Interviewer: What surface of the target does this binder cover?

Designer: A patch of loops and neighbouring strands, mixing aromatic, polar and charged side chains, on a peptidase inhibitor of family I36 from Spongiactinospora rosea. All structures and binding outcomes here come from computation, not measurement.

Interviewer: The target sequence is: MRSTMKRAGLVAAALVAGLLTFPGTPNAFGGDCTHFGSPGYAQVYTDTTYGGDCFEWLNGHYNAALPSYVRYKVSSLRSWASKPGETVFLHSNRDGLTFQVVAGEAWAAVPGWFNDKADFAG

The starting binder, a nanobody numbered sequentially, is: QVQLVESGGGLVQAGDSLRLSCAASGRTFDLTPMGWFRQAPGKERERVASIPLRRGRTDYADSVKGRFTISRDNAKRTLYLQMNTLKPEDTAVYYCAALARSSTIYWGQGTQVTVSS

Computed backbone of the complex, before any changes:
């Protein structure tokens, strides 16, 4: 398992049909992520090498089920956190698995035992 | 290799507007999000605004919402920041940044914005 490969890791505000979002609120739709560098966001992607749709949250500010557009589809991820101890946890509550992402870590491909299994972050 | 060059900074008075530009050159085809960051003396660099390449939404730091607008012209490879109702607290060096799919962040050299009261 590669847990140290580092490379250098929410919702669109859409007032369509009355949809309202707040900072930190999960995006109901897919799309690109836009938060990189500091402050440290976590980002999960539906395809390898940071491709496909992306969901992002500020480290420490999300503890909930992943939105449906990425749930059970996470294939790559990265954390832009820079401070030790700013750890992101991804869970497969369905399968009882946890994947830990340390500050600054990036995974161009999630390991096979966890690939496409994440359903919760927190 | 990507190069980013900011322009449009300067000294203005509180309440004034400025428009920053960032010209991108080199291998810009794999860039996806771009953003503006700023660093005031003695503070960490902070994100001001970010914009996706394709679909998604722009996002803003709370301190600039309603006053600043990020936009991009992909045909001209140029990123903009329209800064309205400037405050002394907006005084900083403003940096253009772009994220390549490889996770490399490209930074410009920065442009100084100084807002006097």
């Amino acid at each position: 398992m590669r847990s140290t490969m580092k490379r250098a890791g929410l919702v669109a505000a859409a007032l369509v049909a009355g949809l309202l979002t707040f900072p930190g609120t999960p995006n109901a739709f897919g799309g690109d992520c836009t938060h990189f560098g500091s402050p440290g966001y976590a980002q999960v992607y539906t395809d390898t090498t940071y491709g496909g749709d992306c969901f992002e949250w500020l480290n420490g500010h999300y503890n909930a089920a992943l939105p449906s557009y990425v749930r059970y589809k996470v294939s790559s991820l990265r954390s832009w956190a820079s401070k030790p101890g700013e750890t992101v946890f991804l869970h497969s509550n369905r399968d009882g698995l946890t994947f830990q992402v340390v500050a600054g870590e990036a995974w161009a491909a999630v390991p096979g035992w966890f690939n496409d299994k994440a359903d919760f972050a927190g | 290799q990507v190069q980013l060059v900011e322009s449009g900074g300067g000294l203005v008075q509180a309440g004034d507007s400025l428009r920053l530009s960032c010209a991108a050159s080199g291998r810009t085809f794999d860039l996806t999000p771009m953003g503006w960051f700023r660093q005031a003396p003695g503070k960490e660099r902070e994100r001001v605004a970010s914009i996706p390449l394709r679909r998604g939404r722009t996002d803003y730091a709370d301190s600039v919402k309603g006053r600043f607008t990020i936009s991009r012209d992909n045909a001209k490879r140029t990123l903009y920041l329209q800064m309205n109702t400037l405050k002394p607290e907006d005084t900083a060096v403003y940096y253009c940044a772009a994220l390549a799919r490889s996770s490399t962040i490209y930074w410009g050299q920065g442009t100084q914005v100084t807002v006097s009261s």

Each mutant builds on the best design so far, the baseline. First come binder Pro33 to Val and Ser103 to Pro. Pro33 packs on target Thr34 and Phe36, and Ser103 hydrogen-bonds to target Arg78. Does this mutant stick better?

Designer: No, predicted binding is far worse. No reliable pose emerges, and the two edits' effects cannot be separated.

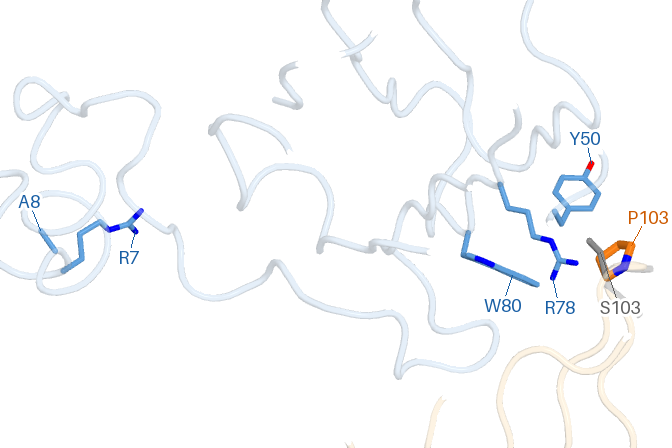
Binder Ser103 to Pro near target Tyr50, Arg78 and Trp80, with the old side chain gray, the new orange and target residues blue. Throughout, dashed lines are the polar contacts of just the one model drawn; only those that persist from model to model count as bonds in the text.

Interviewer: Next are Arg57 to Ser, Asp59 to Leu and Ser103 to Pro. Arg57 grazes target Thr21 and Thr34, Asp59 hydrogen-bonds to and packs on His35, and Ser103 bonds to Arg78. What follows?

Designer: Predicted binding becomes stronger, and all three carry forward. Ser57's backbone bonds to target Thr34, Leu59 packs on Thr34 and His35, and Pro103 on Tyr50. Binder Thr32 also engages target Asp32. Added nonpolar contact may help, but no single edit earns the credit.

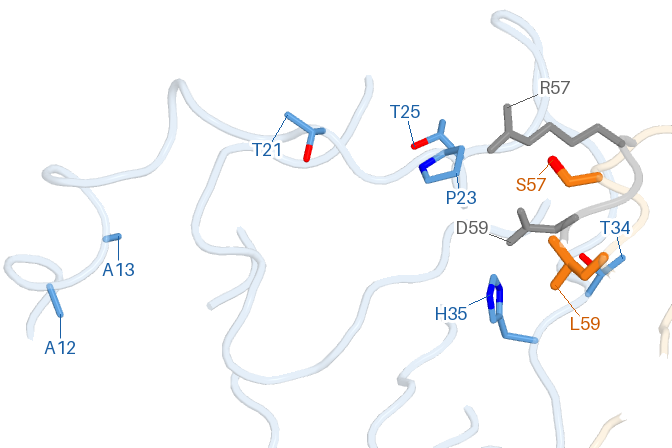
Arg57 to Ser and Asp59 to Leu near target Thr34 and His35.

Interviewer: Ser50 bonds to target Thr34's backbone and packs on Thr34 and Phe36, Pro103 meets Tyr50, and Ile105 meets Phe36. Is binding enhanced by Ser50 to Tyr, Pro103 to Lys and Ile105 to Val?

Designer: No, the prediction is sharply diminished, with no dependable pose. Tyrosine may be too large for serine's place, though either other edit could contribute.

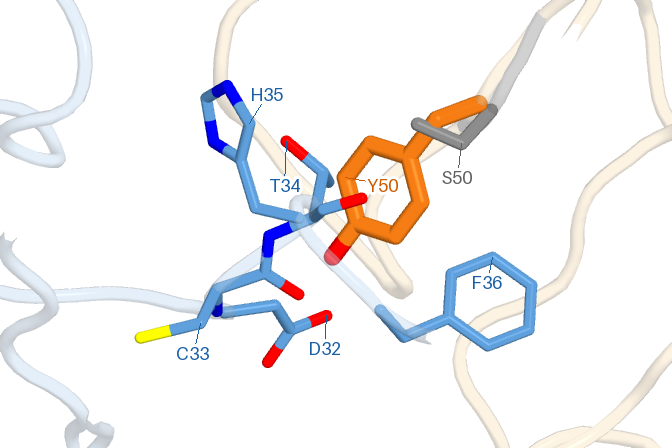
Ser50 to Tyr, overlaid on the baseline pose, near target Thr34 and Phe36.

Interviewer: Leu59 packs on target Thr34 and His35, while Arg101 bonds to the backbone of Thr48 and Thr49. Any benefit from Leu59 to Thr with Arg101 to Leu?

Designer: None, it is a large predicted liability. Thr59 bonds to target Thr34 and packs on His35, but Leu101 cannot replace arginine's hydrogen bonds. Binder Ser57 and Ser102 also lose backbone bonds to target Thr34 and Arg78. Together, those losses may explain it.

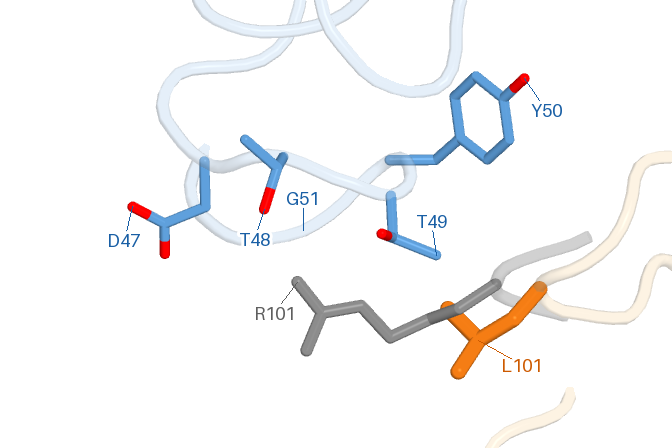
Arg101 to Leu beside target Asp47 through Gly51.

Interviewer: Ala100's backbone bonds to target Arg78. Does Ala100 to Val damage the interface?

Designer: Yes, predicted binding suffers badly, and no convincing complex forms. Valine's branched side chain may crowd the loop or disfavor the shape that bond needs.

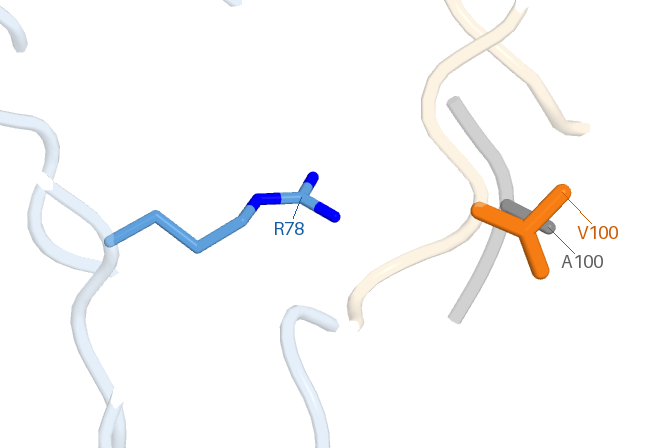
Ala100 to Val, overlaid on the baseline pose, beside target Arg78.

Interviewer: Pro52 packs on target Asp32 and Thr34. Does Pro52 to Asn improve the grip?

Designer: Yes, predicted binding improves, making this the baseline. Asn52 still packs on target Asp32 and adds a hydrogen bond to Cys33's backbone, which proline cannot donate. The pose shifts: binder Arg54 gains target Gly52 and Asp53, while binder Thr32 leaves Asp32. The new bond and the repositioning probably both help.

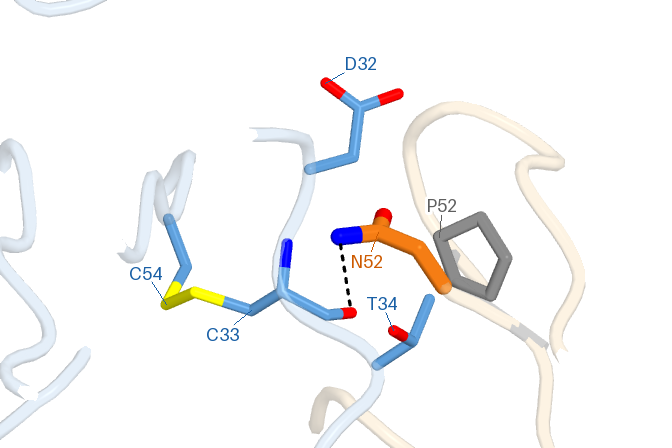
Pro52 to Asn near target Asp32 and Cys33, with the earlier binder overlaid on the mutant's pose.

Interviewer: Arg55 packs on target Asp32 and Tyr69 and forms a salt bridge with Asp32. What does Arg55 to His do?

Designer: Binding becomes much weaker in the model. His55 keeps the packing and bonds to target Asp53, but the salt bridge goes. A shorter, mostly neutral side chain seems a poor substitute beside these acids.

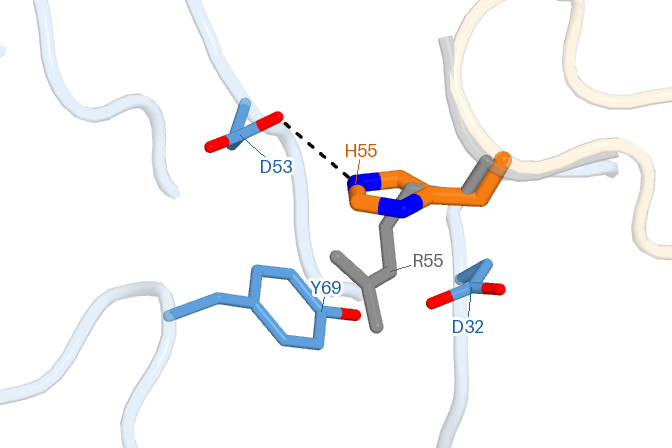
Arg55 to His near target Asp32, Asp53 and Tyr69.

Interviewer: Ala97 packs on target Phe36, Ala98 brushes it, and Arg101 now skims Asp47 through Gly52 and Arg78. Do Ala97 to Met, Ala98 to Trp and Arg101 to Ile enhance binding?

Designer: No, expected binding is greatly diminished, and the pose is uncertain. Replacing two alanines with bulky residues may crowd target Phe36, but no edit is isolated.

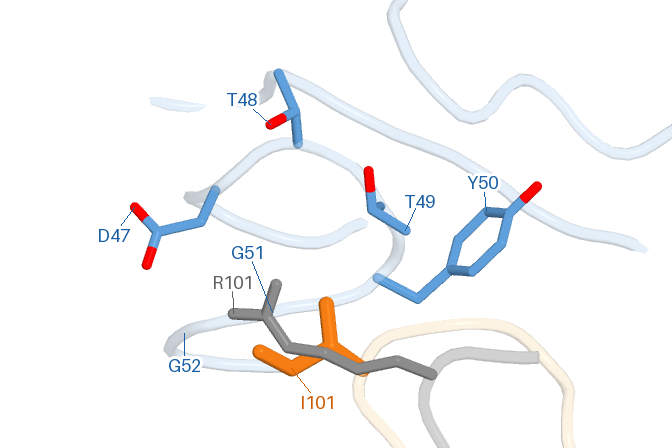
Arg101 to Ile, overlaid on the baseline pose, near target Asp47 through Gly52.

Interviewer: Pro33 touches target Thr34 and Phe36, Ser50 bonds to Thr34's backbone and meets Phe36, and Leu99 packs on Phe36 and Arg78. Any gain from Pro33 to Val, Ser50 to Asp and Leu99 to Phe?

Designer: None, the predicted cost is heavy, with no trustworthy pose. All three border target Phe36, where added charge or bulk might be hard to accommodate.

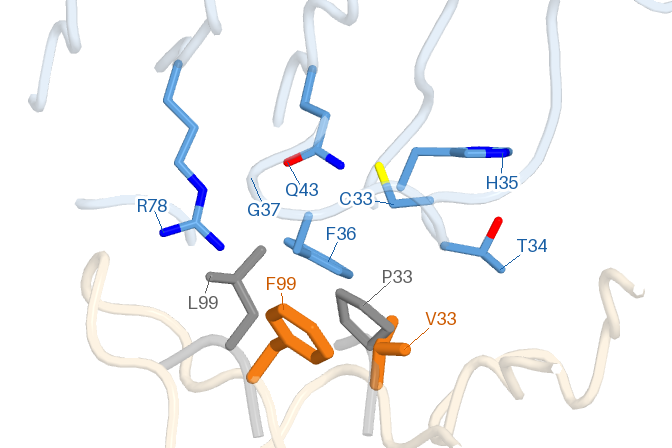
Leu99 to Phe and Pro33 to Val near target Thr34, Phe36 and Arg78.

Interviewer: Gly35 makes only glancing contact with target Phe36. Does Gly35 to Phe harm the interface?

Designer: Yes, modelled binding suffers severely, and no pose is reliable. Glycine probably leaves room for the target's ring, and a second ring would occupy it.

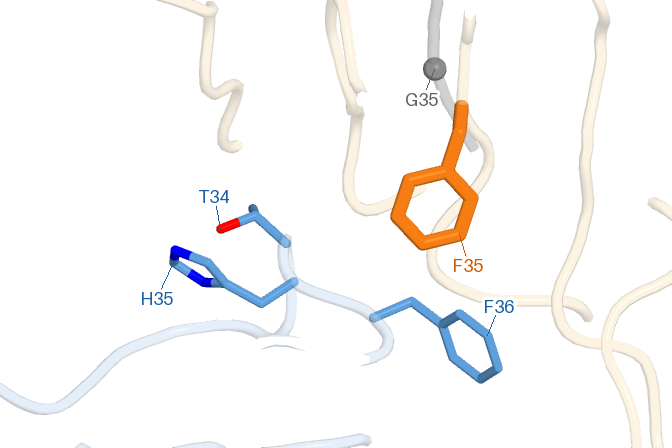
Gly35 to Phe near target Thr34, His35 and Phe36.

Interviewer: Leu59 covers target Thr34 and His35, Leu99 meets Phe36 and Arg78, and Arg101 skims the loop around Tyr50. Do Leu59 to Asp, Leu99 to Lys and Arg101 to Tyr make it stick better?

Designer: No, binding is predicted to be far worse. Asp59 keeps only target Thr34, and Tyr101 packs on Tyr50. Lys99 retains Phe36 and bonds to Gln43, but brings positive charge close to Arg78. That repulsion is a plausible cause.

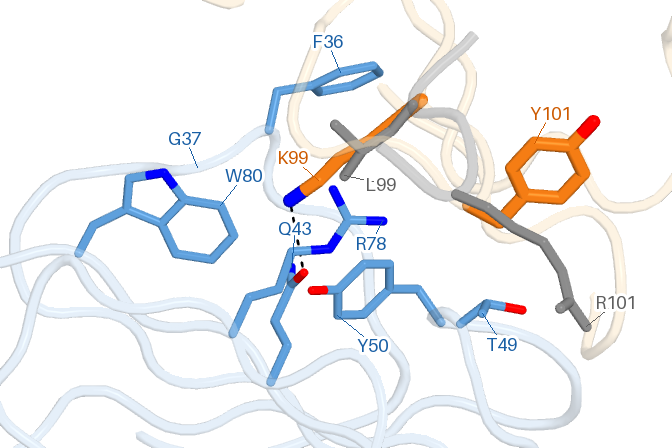
Leu99 to Lys and Arg101 to Tyr near target Phe36, Gln43, Tyr50 and Arg78.

Interviewer: Arg55 has its salt bridge to target Asp32 and packs on Tyr69, while Ser57 now bonds to and packs on Asp32. What comes of Arg55 to Ala with Ser57 to Thr?

Designer: Predicted binding becomes much weaker. Thr57 keeps serine's contacts and adds target Thr34, whereas Ala55 loses both the salt bridge and Tyr69. As with histidine, the missing arginine looks responsible.

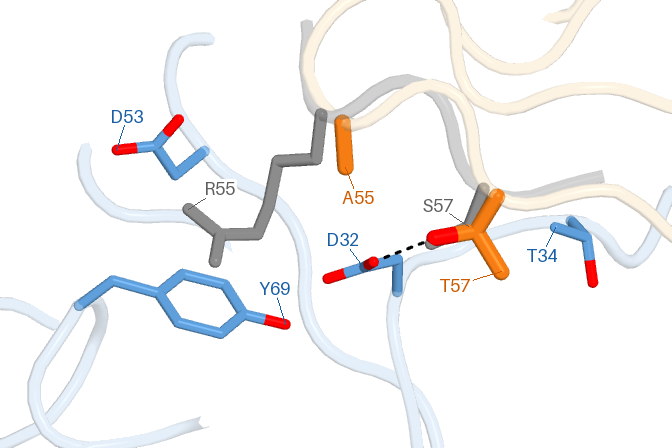
Ser57 to Thr and Arg55 to Ala near target Asp32, Thr34 and Tyr69.

Interviewer: Pro33 rests on target Thr34 and Phe36, and Met34 just reaches Phe36. Is binding enhanced by Pro33 to Tyr with Met34 to Leu?

Designer: No, it falls steeply in the prediction, without a credible pose. Tyrosine may be too bulky here, or leucine may disturb the nanobody's core.

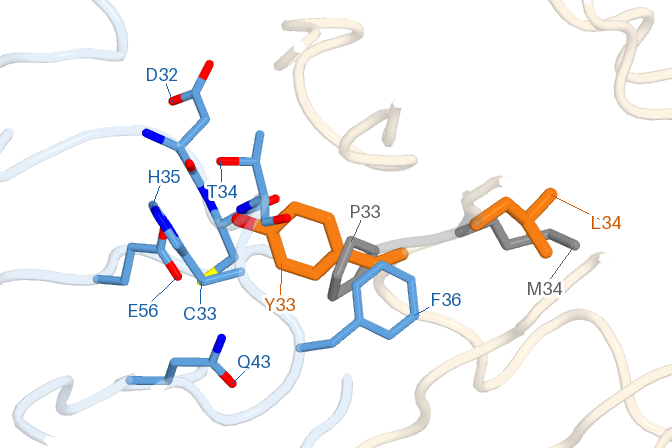
Pro33 to Tyr and Met34 to Leu, overlaid on the baseline pose, near target Thr34 and Phe36.

Interviewer: Arg54 packs on target Gly52 and Asp53, with a bond to Gly52's backbone and a salt bridge to Asp53. Leu59 covers Thr34 and His35. Any benefit from Arg54 to Tyr with Leu59 to Val?

Designer: None, it is a major predicted liability. Tyr54 keeps the packing but neither polar link, and Val59 loses target His35. Binder Arg55 picks up a salt bridge to Asp53, apparently without making up the loss.

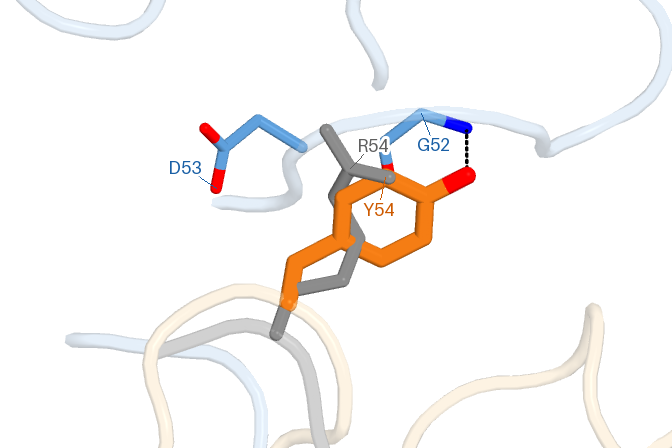
Arg54 to Tyr beside target Gly52 and Asp53.

Interviewer: Ser57 bonds to target Asp32, and Leu59 packs on Thr34 and His35. Do Ser57 to Thr and Leu59 to Asp damage the interface?

Designer: No, predicted binding holds about level, and the baseline stays. Thr57's hydroxyl keeps the bond. Asp59 loses target His35, perhaps offset by new contacts such as binder Arg47 on Phe36. This suggests the earlier mutants carrying these edits suffered mainly from their other changes.

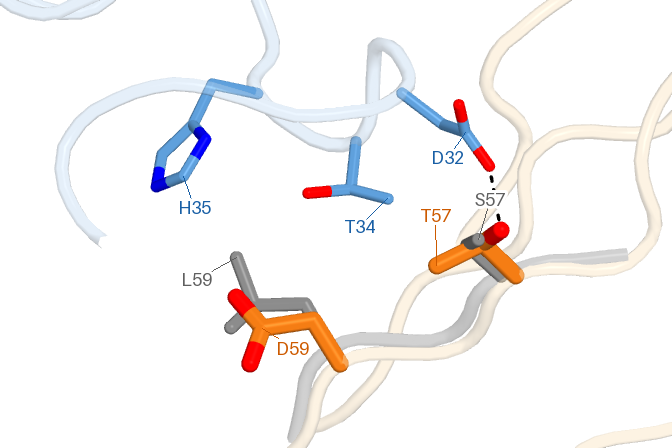
Ser57 to Thr and Leu59 to Asp near target Asp32, Thr34 and His35.

Interviewer: Arg55 and Ser57 both hold target Asp32, and Ile105 packs on Phe36. Do Arg55 to Lys, Ser57 to Thr and Ile105 to Leu tighten binding?

Designer: No, modelled binding is far worse. Thr57 keeps its bond and Leu105 its packing. Lys55 packs on target Asp32 and Tyr69 but forms no salt bridge. Arginine's longer, forked tip may matter beyond its charge, though Leu105 could share the blame.

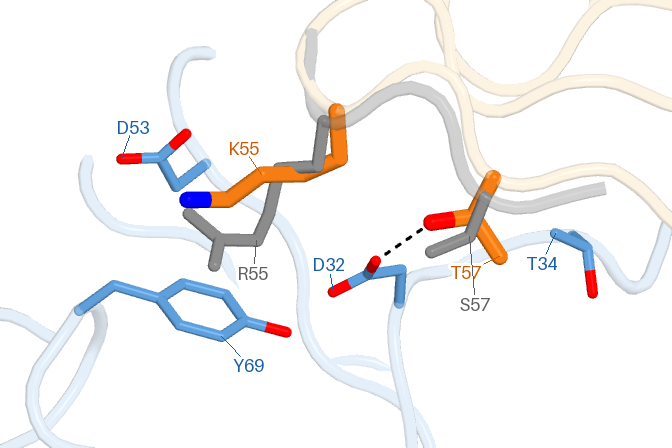
Arg55 to Lys and Ser57 to Thr near target Asp32, Asp53 and Tyr69.

Interviewer: Binder Thr32 now grazes target Cys33 and Cys54, and Pro33 packs on Thr34 and Phe36. What is the consequence of Thr32 to Pro with Pro33 to Val?

Designer: Predicted binding becomes stronger, and both edits join the baseline. Pro32 packs on target Tyr45, while Val33 keeps Thr34 and Phe36 and adds Cys33. Broader nonpolar contact probably helps. Val33 appeared earlier in two much poorer mutants, so its surroundings seem to matter.

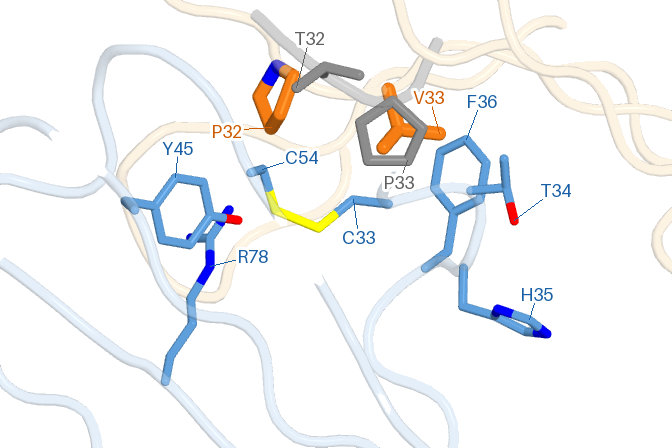
Pro33 to Val and Thr32 to Pro near target Cys33, Phe36 and Tyr45.

Interviewer: Ala97 packs on target Phe36, and Leu99 on Phe36 and Arg78. Is binding enhanced by Ala97 to Phe with Leu99 to Asn?

Designer: No, expected binding is greatly diminished, with no clear pose. Phe97 may crowd the target's ring while polar Asn99 removes its hydrophobic cover.

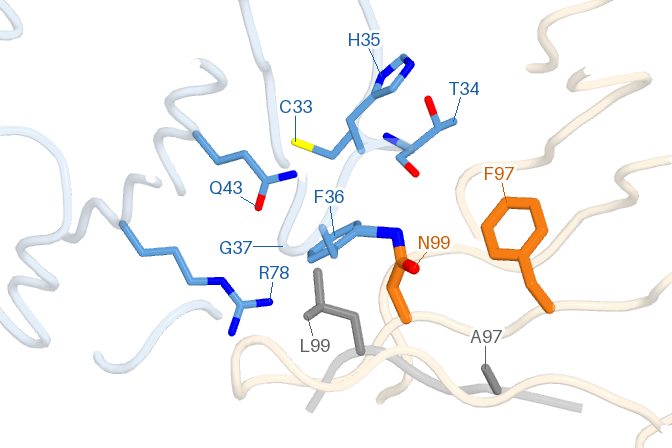
Leu99 to Asn and Ala97 to Phe near target Phe36 and Arg78.

Interviewer: Asn52 packs on target Asp32 and bonds to Cys33's backbone. Any benefit from Asn52 to Gln?

Designer: None, the predicted loss is large. Gln52 bonds to the backbone of target Cys33 and Cys54 and packs on Cys33, but leaves Asp32. The extra length may spoil the fit, though contacts alone hardly explain such a drop.

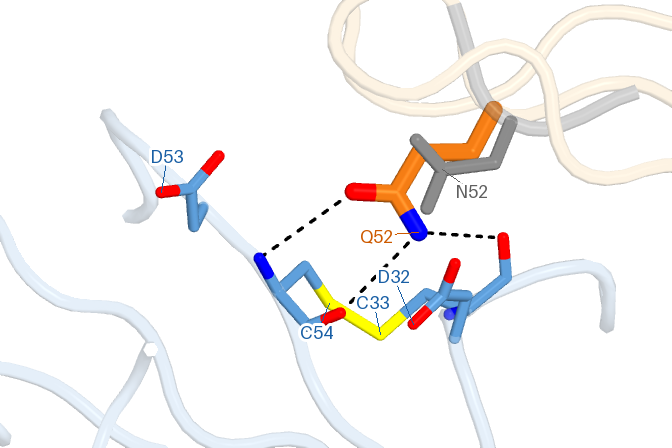
Asn52 to Gln near target Asp32, Cys33 and Cys54.

Interviewer: Which design comes out best overall?

Designer: The one combining Thr32 to Pro, Pro33 to Val, Pro52 to Asn, Arg57 to Ser, Asp59 to Leu and Ser103 to Pro. It is predicted to bind far better than the start, with a confidently modelled interface.

Its sequence is: QVQLVESGGGLVQAGDSLRLSCAASGRTFDLPVMGWFRQAPGKERERVASINLRRGSTLYADSVKGRFTISRDNAKRTLYLQMNTLKPEDTAVYYCAALARSPTIYWGQGTQVTVSS

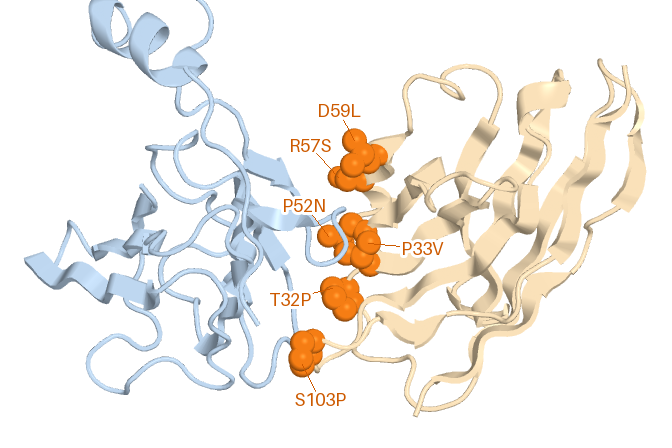
The final complex, with the target pale blue, the binder pale orange and side chains changed from the start as orange spheres.

Interviewer: What does this target want from a binder?

Designer: The predictions favor a snug, mostly nonpolar pocket for target Phe36, lined by binder Val33, Phe37, Ser50, Ala97, Leu99 and Ile105, with Gly35 leaving room and Pro32 reaching target Tyr45 nearby. They favor arginines at binder positions 54 and 55, paired with target Asp53 and Asp32. Short polar side chains suit the adjoining stretch: binder Ser50 and Asn52 bond to the target's backbone, and a hydroxyl at 57 meets Asp32. Target Arg78 takes backbone bonds from binder Ala100 and Ser102, while binder position 59 appears more forgiving.

They disfavor extra bulk around target Phe36 or at binder position 100, a longer side chain at 52, any tested replacement for Arg55, and probably positive charge beside target Arg78.